# Mutating a minibinder against a Legionella Tyr recombinase domain-containing protein

Target: MLAIISNSNATKITKIYIELLAHLFTRPSELRLAQWSEFNFHEAEWHIPVDRMKMAVAHWVPLSLQVLKLLRELRLITGFTPYLFNSPTLNKPKPISETSIRKILHNAGYKNRHTAHGFRSLASSVLHEQGHFRSDAIEAQLAHKVQGVRGVYLRADFKQERRQLMEWYSNWLVSNRTTSTKSTSGAGEQLCQ

Starting binder: SKKKELKEKHQAKVDAFKADYKAEAEAALKKGNDDELEEAPKFAQARYIRLYRTFERLWRKLS

Computed backbone of the complex, before any changes:
Amino acid sequence: MLAIISNSNATKITKIYIELLAHLFTRPSELRLAQWSEFNFHEAEWHIPVDRMKMAVAHWVPLSLQVLKLLRELRLITGFTPYLFNSPTLNKPKPISETSIRKILHNAGYKNRHTAHGFRSLASSVLHEQGHFRSDAIEAQLAHKVQGVRGVYLRADFKQERRQLMEWYSNWLVSNRTTSTKSTSGAGEQLCQ
Amino acid sequence: SKKKELKEKHQAKVDAFKADYKAEAEAALKKGNDDELEEAPKFAQARYIRLYRTFERLWRKLS
């Protein structure tokens, strides 16, 4: 009866990784190395510690309802390990390897592409094109900030706006996934004005 | 070989532990209590780490 056969879980883990990467548009390694202790489900926040960021600034990631749902599903599989994406056999406490991540992305149709660039470029384009959110809040969420940018010394906040843009973006992804998540053609982009 | 047997025994323990954890986590999720879903994993993580440390110790003895 332990036919929970890990093969099924491996497929679920793969799907959840890709969806979380798209929704959160972090770098793949940031998600690969993510630990359950970094998440606050009550506040719906992911706090990436400073020592895993190349900038000397910890990164704060608001969690949309769709992301929380994905995390709850993942927690049934890997919640007893330190990592969101523990090595697939679950026989030792270590994160999934970079090689495994590249294979996951390749099998999902992202062959030979910089997936971090693709999902982040998509999020950047979509969020900026909407015009509903401040450009500096979007850039803060992309963790792009560097000195020399006006107002850069912080508004580490934008917290309310960043929560709103993450929720909006998750809803946008879900609405668009049902028709052409993998489409090479933007056939559905007849702009209805 | 003894190393192969140890690995298979460890994997079986991990599989059983995973099944028990999943049942507990599903029950907590059904109650809709995110606090229980946060607390139970911490306890389970400690037990999982101890399981792995036991395996690692035995593995080193065979090396």
């Amino acid at each position: 009866m332990l036919a929970i056969i890990s093969n099924s879980n491996a497929t679920k883990i793969t799907k959840i990784y890709i969806e979380l990467l798209a929704h959160l548009f972090t770098r793949p390694s940031e998600l690969r190395l993510a630990q359950w202790s970094e998440f606050n489900f009550h506040e719906a926040e992911w706090h990436i510690p400073v020592d895993r960021m190349k900038m000397a600034v910890a990164h704060w990631v608001p969690l949309s309802l769709q992301v929380l749902k994905l995390l709850r599903e993942l927690r049934l599989i890997t919640g007893f390990t330190p990592y969101l994406f523990n090595s697939p056999t679950l026989n030792k406490p270590k994160p999934i390897s970079e090689t495994s991540i590249r294979k996951i992305l390749h099998n999902a149709g992202y062959k030979n592409r910089h997936t971090a660039h693709g999902f982040r470029s998509l999020a950047s384009s979509v969020l900026h094109e909407q015009g509903h959110f401040r450009s500096d809040a979007i850039e803060a969420q992309l963790a792009h900030k560097v000195q020399g940018v006006r107002g850069v010394y912080l508004r580490a906040d934008f917290k309310q706006e960043r929560r709103q843009l993450m929720e909006w973006y998750s809803n946008w992804l879900v609405s668009n996934r049902t028709t052409s998540t993998k489409s090479t053609s933007g056939a559905g982009e007849q702009l209805c004005q | 070989s003894k190393k192969k047997e140890l690995k298979e025994k460890h994997q079986a323990k991990v599989d059983a532990f995973k099944a028990d954890y999943k049942a507990e986590a599903e029950a907590a999720l059904k109650k809709g209590n995110d606090d229980e879903l946060e607390e139970a994993p911490k306890f389970a993580q400690a037990r999982y780490i101890r399981l792995y440390r036991t395996f690692e110790r035995l593995w080193r003895k065979l090396s």

Nothing here was measured in a lab: every structure and every outcome is a computed prediction.

## 1. Lys18→His and Ile49→Val

Relative to the template, our running best design, Lys18→His with Ile49→Val leaves the predicted association about the same. On helix 1, His18 still meets the target's Phe80 but trades Leu90 for hydrogen bonds to the Leu76 and Ile77 backbone. On helix 2, Val49 keeps target Pro82 and loses Pro93. The starting design remains the template.

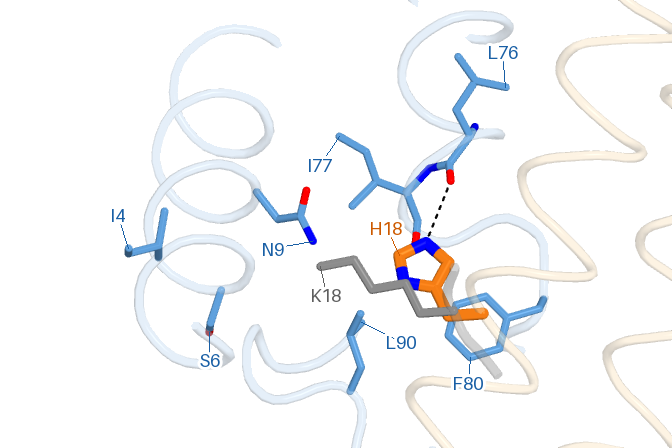
Lys18→His near target Leu76, Ile77, Phe80 and Leu90, with the old side chain gray, the new one orange and target residues blue. Only one of the repeated predictions is pictured each time, with dashes for its possible hydrogen bonds; the description keeps to bonds found in a majority of the models.

## 2. Leu37→Glu and Tyr52→Leu

Take Leu37→Glu with Tyr52→Leu: predicted binding suffers badly. In the template, Leu37 lies against the target's Arg75, and Tyr52 against its Lys92 and Pro93. The mutant has no reliable placement on the target, so there are no new contacts to interpret, and it is dropped.

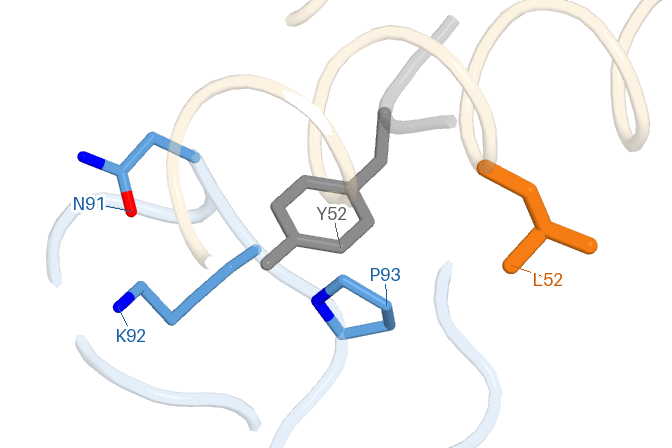
Tyr52→Leu, laid onto the template's pose, beside target Asn91, Lys92 and Pro93.

## 3. Phe17→Met and Tyr21→Lys

If Phe17→Met and Tyr21→Lys are introduced, binding is expected to weaken sharply. Both original rings rest on the target's Phe80, and Tyr21 also touches Leu76 and Gly79 and hydrogen-bonds to the Arg75 backbone. The mutant's position is uncertain, but flexible chains, one of them charged, are plausibly poor substitutes in this aromatic cluster. The template stays.

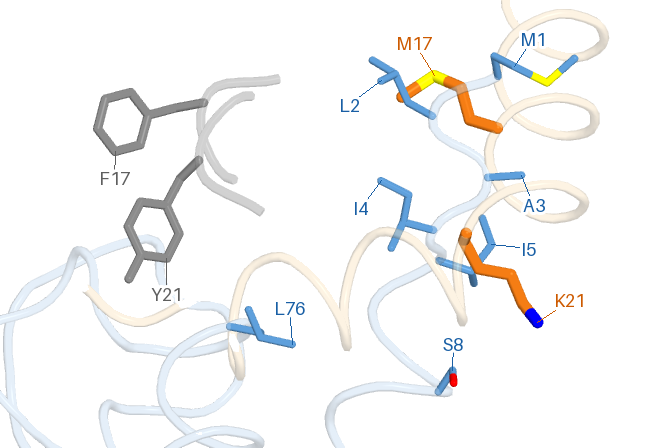
Tyr21→Lys and Phe17→Met, laid onto the template's pose, with target Leu76 and N-terminal residues including Met1 to Ile5.

## 4. Ala16→Leu and Tyr48→His

At a glance, Ala16→Leu with Tyr48→His looks very damaging to modelled binding. Position 16 makes no lasting target contact either way. Tyr48, however, spans the target's Phe80, Thr81, Pro82, Leu90, Lys92 and Pro93. His48 gains a hydrogen bond to Asn91 but gives up Pro82, Leu90 and Lys92, and the binder shifts. A smaller, more polar ring probably fills this site poorly. Neither mutation is kept.

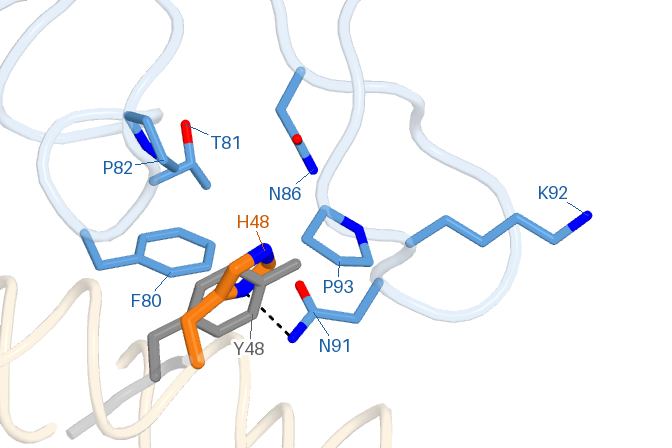
Tyr48→His among target Phe80, Thr81, Pro82, Asn91, Lys92 and Pro93.

## 5. Ala16→Met and Gln45→Ser

Were the binder to take on Ala16→Met and Gln45→Ser, the predicted result would be a large loss of binding. Gln45 packs against the target's Phe80 and Thr81 and hydrogen-bonds to the Gly79 and Thr81 backbone. Ser45 only grazes this loop, and the binder again moves. Serine may simply be too short, although both failing mutants with a bulkier residue 16 could also be suffering indirectly from that change. The template stands.

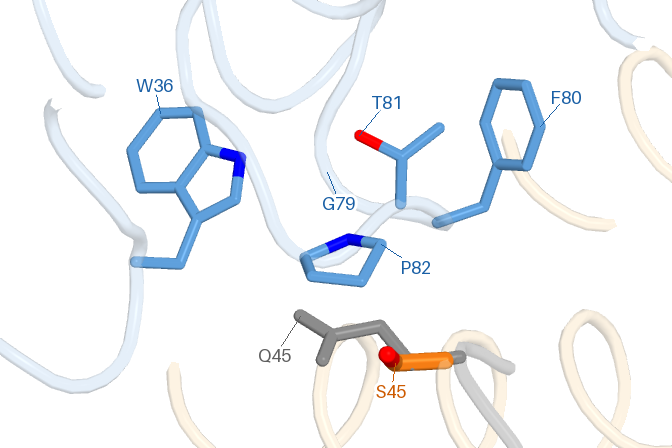
Gln45→Ser beside target Gly79, Phe80, Thr81 and Pro82.

## 6. Ile49→Leu and Tyr52→Leu

Compared with the template, Ile49→Leu with Tyr52→Leu hardly alters the computed association. Leu49 keeps the target's Pro93 but loses Pro82, while Leu52 preserves tyrosine's contacts and adds Asn91. The template is unchanged. Since Leu52 is tolerated here, Leu37→Glu becomes the likelier cause of the collapse in mutant 2.

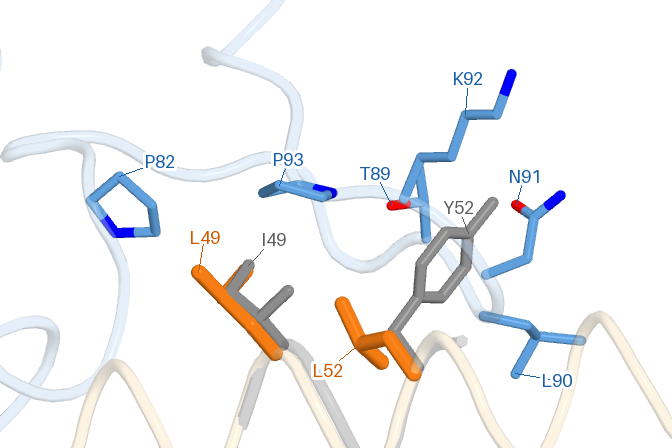
Tyr52→Leu and Ile49→Leu with target Pro82, Asn91, Lys92 and Pro93.

## 7. Leu37→Phe and Tyr48→Val

Consider Leu37→Phe with Tyr48→Val: it hurts predicted binding. Phe37 leaves the target's Arg75 for Arg72 and Leu76. Val48 retains only Phe80 of tyrosine's many partners, and the binder shifts. I suspect valine is too small to bridge the target's loop residues, but either mutation could contribute. Both are discarded.

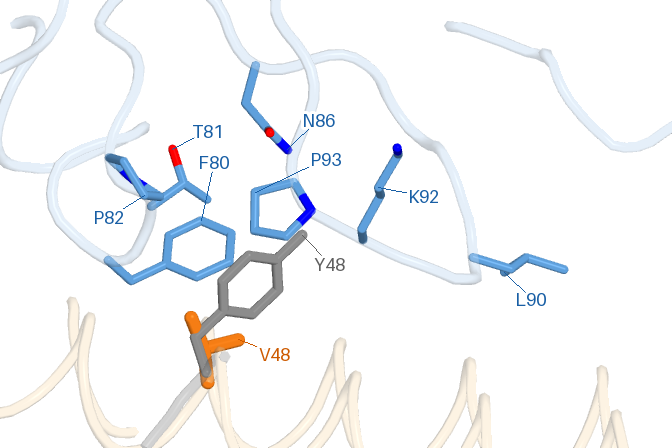
Tyr48→Val facing target Phe80, Thr81, Pro82, Leu90, Lys92 and Pro93.

## 8. Lys18→Thr and Ile49→Val

With Lys18→Thr and Ile49→Val introduced, binding is predicted to stay about the same. Thr18 holds the target's Phe80 without reaching Leu90, and Val49 again touches only Pro82. The lost contacts seem dispensable, as in mutant 1. We keep the template.

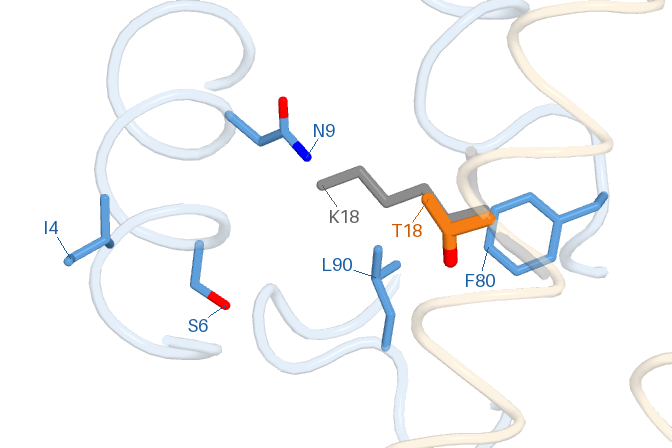
Lys18→Thr near target Phe80 and Leu90.

## 9. Pro41→Val and Tyr48→Phe

A quick look at Pro41→Val with Tyr48→Phe: the pair seems to help modelled binding. Val41 sits against the target's Arg75, as proline did, and binder Glu38 now forms a salt bridge with that arginine. Phe48 loses tyrosine's hydrogen bonds to the Leu90 and Lys92 backbone, yet covers Phe80, Thr81, Asn91, Lys92 and Pro93. The ring therefore appears to matter more than the hydroxyl. Removing a proline may also steady helix 2, so the credit cannot be divided. This mutant becomes the template.

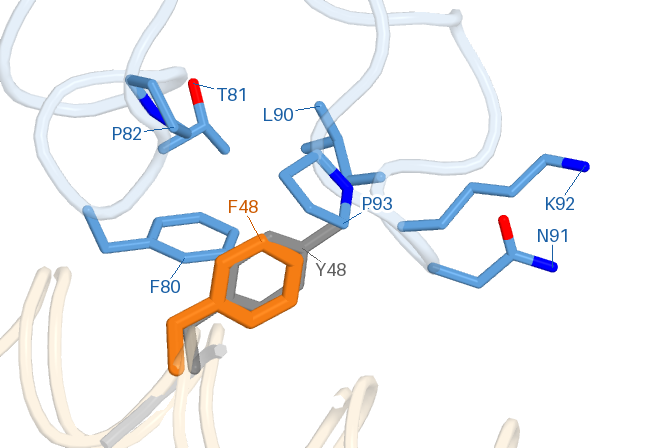
Tyr48→Phe among target Phe80, Thr81, Asn91, Lys92 and Pro93.

## 10. Val14→Phe and Ala44→Gln

Were the new template to acquire Val14→Phe and Ala44→Gln, we would expect weaker binding. Phe14 extends valine's contact with the target's Asn91 to Phe80 and Leu90, whereas Gln44 scarcely meets Phe80, against which alanine sat. Extra bulk around Phe80 may be hard to accommodate, even when it adds contacts. Neither mutation carries forward.

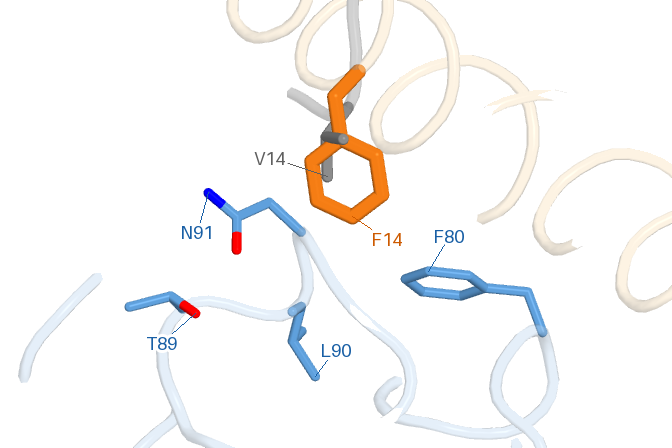
Val14→Phe beside target Phe80, Leu90 and Asn91.

## 11. Glu26→Asn and Gln45→Ile

Against the template, Glu26→Asn with Gln45→Ile makes little difference to the predicted association. Asn26 largely withdraws from the target's Leu76. Ile45 cannot make glutamine's hydrogen bonds, but keeps Phe80 and Thr81 and adds Trp36 and Pro82. Hydrophobic packing apparently can stand in for those bonds, whereas serine offered little of either. The template stays.

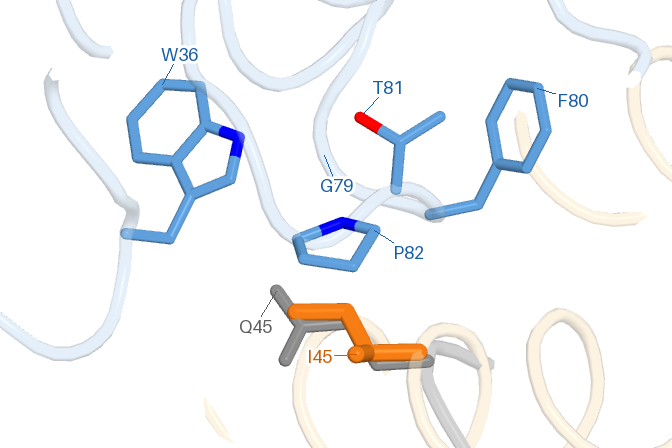
Gln45→Ile with target Trp36, Gly79, Phe80, Thr81 and Pro82.

## 12. Leu29→His and Tyr52→Ala

Now for Leu29→His with Tyr52→Ala: it lowers computed binding. Leu29 lies across the target's Arg72 and Leu76, while the more polar His29 keeps only Leu76. Ala52 retains Lys92 but loses Pro93. Binder Glu56 gains a salt bridge to Lys92, evidently not enough to compensate, and the pair is set aside.

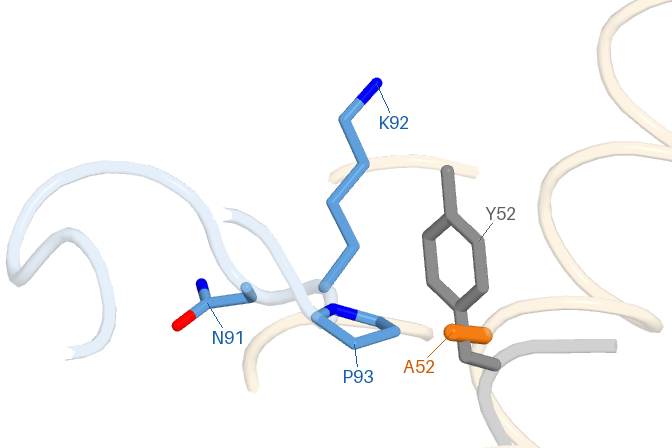
Tyr52→Ala near target Asn91, Lys92 and Pro93.

## 13. Lys18→Arg and Ala44→Ser

If Lys18→Arg and Ala44→Ser go in, binding is expected to hold roughly steady. Arg18 reproduces lysine's packing against the target's Phe80 and Leu90, and Ser44 stays on Phe80. Serine is close to alanine in size, which may be why it fits where glutamine did not. The template is retained.

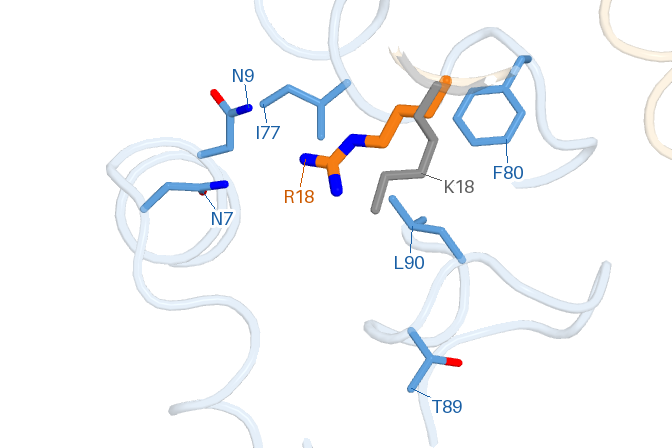
Lys18→Arg near target Phe80, Thr89 and Leu90.

## 14. Glu38→Asp and Tyr52→Asp

On a quick pass, Glu38→Asp with Tyr52→Asp seems neutral for predicted binding. Asp38, though shorter, preserves the salt bridge to the target's Arg75. Asp52 touches Pro93 alone, and binder Glu56 again pairs with target Lys92. Position 52 appears not to need a ring, which casts more suspicion on His29 in mutant 12. The template is unchanged.

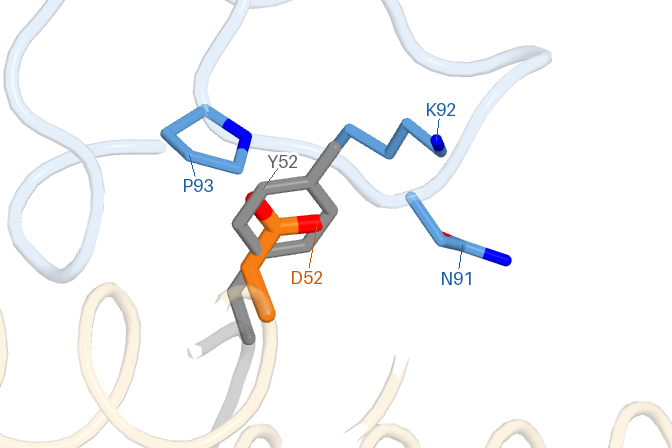
Tyr52→Asp beside target Asn91, Lys92 and Pro93.

## 15. Leu29→Val and Phe48→Leu

Were Leu29→Val and Phe48→Leu adopted, the modelled result would be a loss of binding. Val29 no longer holds the target's Arg72 or Leu76. Leu48 keeps Phe80 and Thr81 but falls away from Asn91, Lys92 and Pro93. Both replacements are hydrophobic, so reach and shape are probably what is missing. Both are dropped.

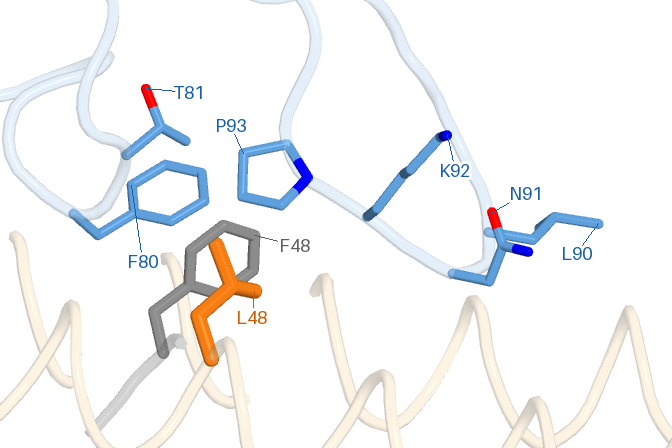
Phe48→Leu among target Phe80, Thr81, Asn91, Lys92 and Pro93.

## 16. Asp35→Glu and Tyr52→Ser

Relative to the template, Asp35→Glu with Tyr52→Ser strengthens the predicted association. Asp35 only brushed the target's His42, and Glu35 has no persistent partner. Ser52 keeps Lys92 but loses Pro93. Elsewhere, binder His10 and Val14 move from target Asn91 to Leu90, and Phe48 picks up Pro82. A subtle reseating may be responsible, since the mutated residues' own contacts do not explain the gain. This becomes the template.

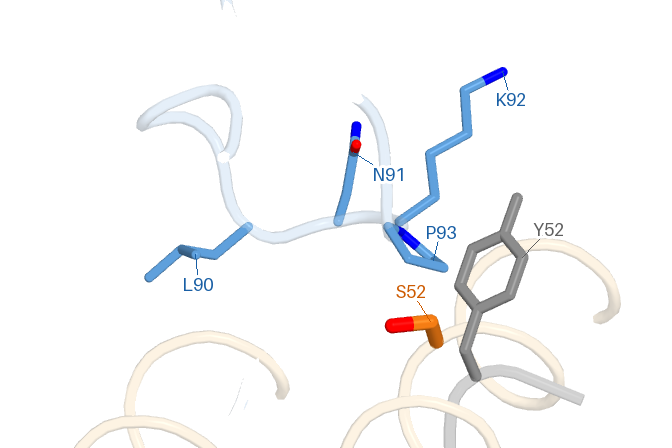
Tyr52→Ser near target Leu90, Asn91, Lys92 and Pro93.

## 17. Tyr21→His and Glu38→Ala

Let's look at Tyr21→His with Glu38→Ala: it severely hurts predicted binding. His21 keeps the hydrogen bond to the target's Arg75 backbone and still meets Gly79 and Phe80, but loses Leu76. Ala38 cannot form the salt bridge to Arg75. Both mutations loosen the hold on the same short stretch of target, which may explain the size of the loss. Neither is kept.

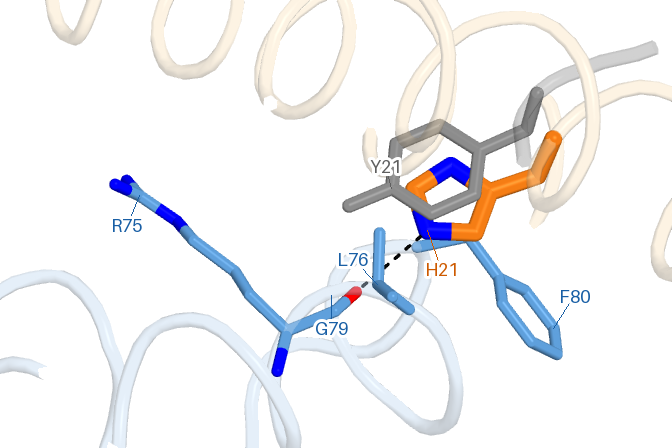
Tyr21→His with target Arg75, Leu76, Gly79 and Phe80.

## What this target wants

The best design is mutant 16, carrying Asp35→Glu, Pro41→Val, Tyr48→Phe and Tyr52→Ser. It is predicted to bind far better than the starting design, with a confidently modelled interface.

Final binder: SKKKELKEKHQAKVDAFKADYKAEAEAALKKGNDEELEEAVKFAQARFIRLSRTFERLWRKLS

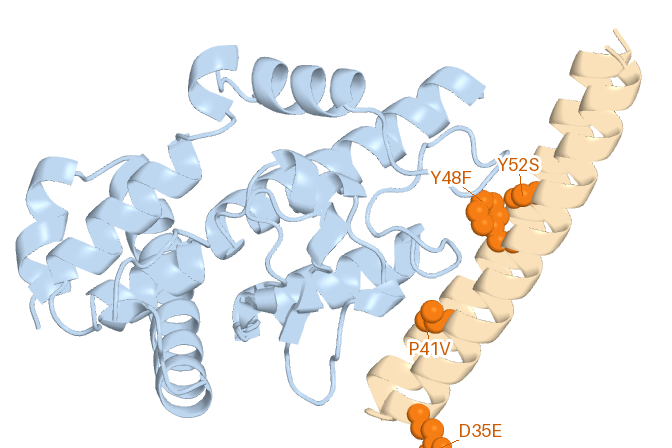
The final complex, with the target pale blue, the binder pale orange and side chains that differ from the start as orange spheres.

Mutations came in pairs, so preferences at single positions are inferences. The predictions favor an aromatic core around the target's Phe80, built from binder Phe17, Tyr21 and Phe48. Position 48 seems to need a broad, nonpolar ring that also reaches the target's Leu90 to Pro93 loop; mutants with His, Val or Leu there all fare worse. Nearby, the favored choices are a small residue at 44, a modest one such as Val at 14, and enough bulk at 45, either Gln or Ile, to meet target Phe80 and Thr81.

Along the target's Arg72 to Leu76 helix, the predictions favor binder Leu29, Val41 and an acid at 38 to pair with Arg75. Binder positions 18, 49 and 52 are more forgiving, with Ser at 52 in the best design. They argue against replacing Tyr21 or Leu37, shortening residues 29 or 45, and, less certainly, enlarging Ala16.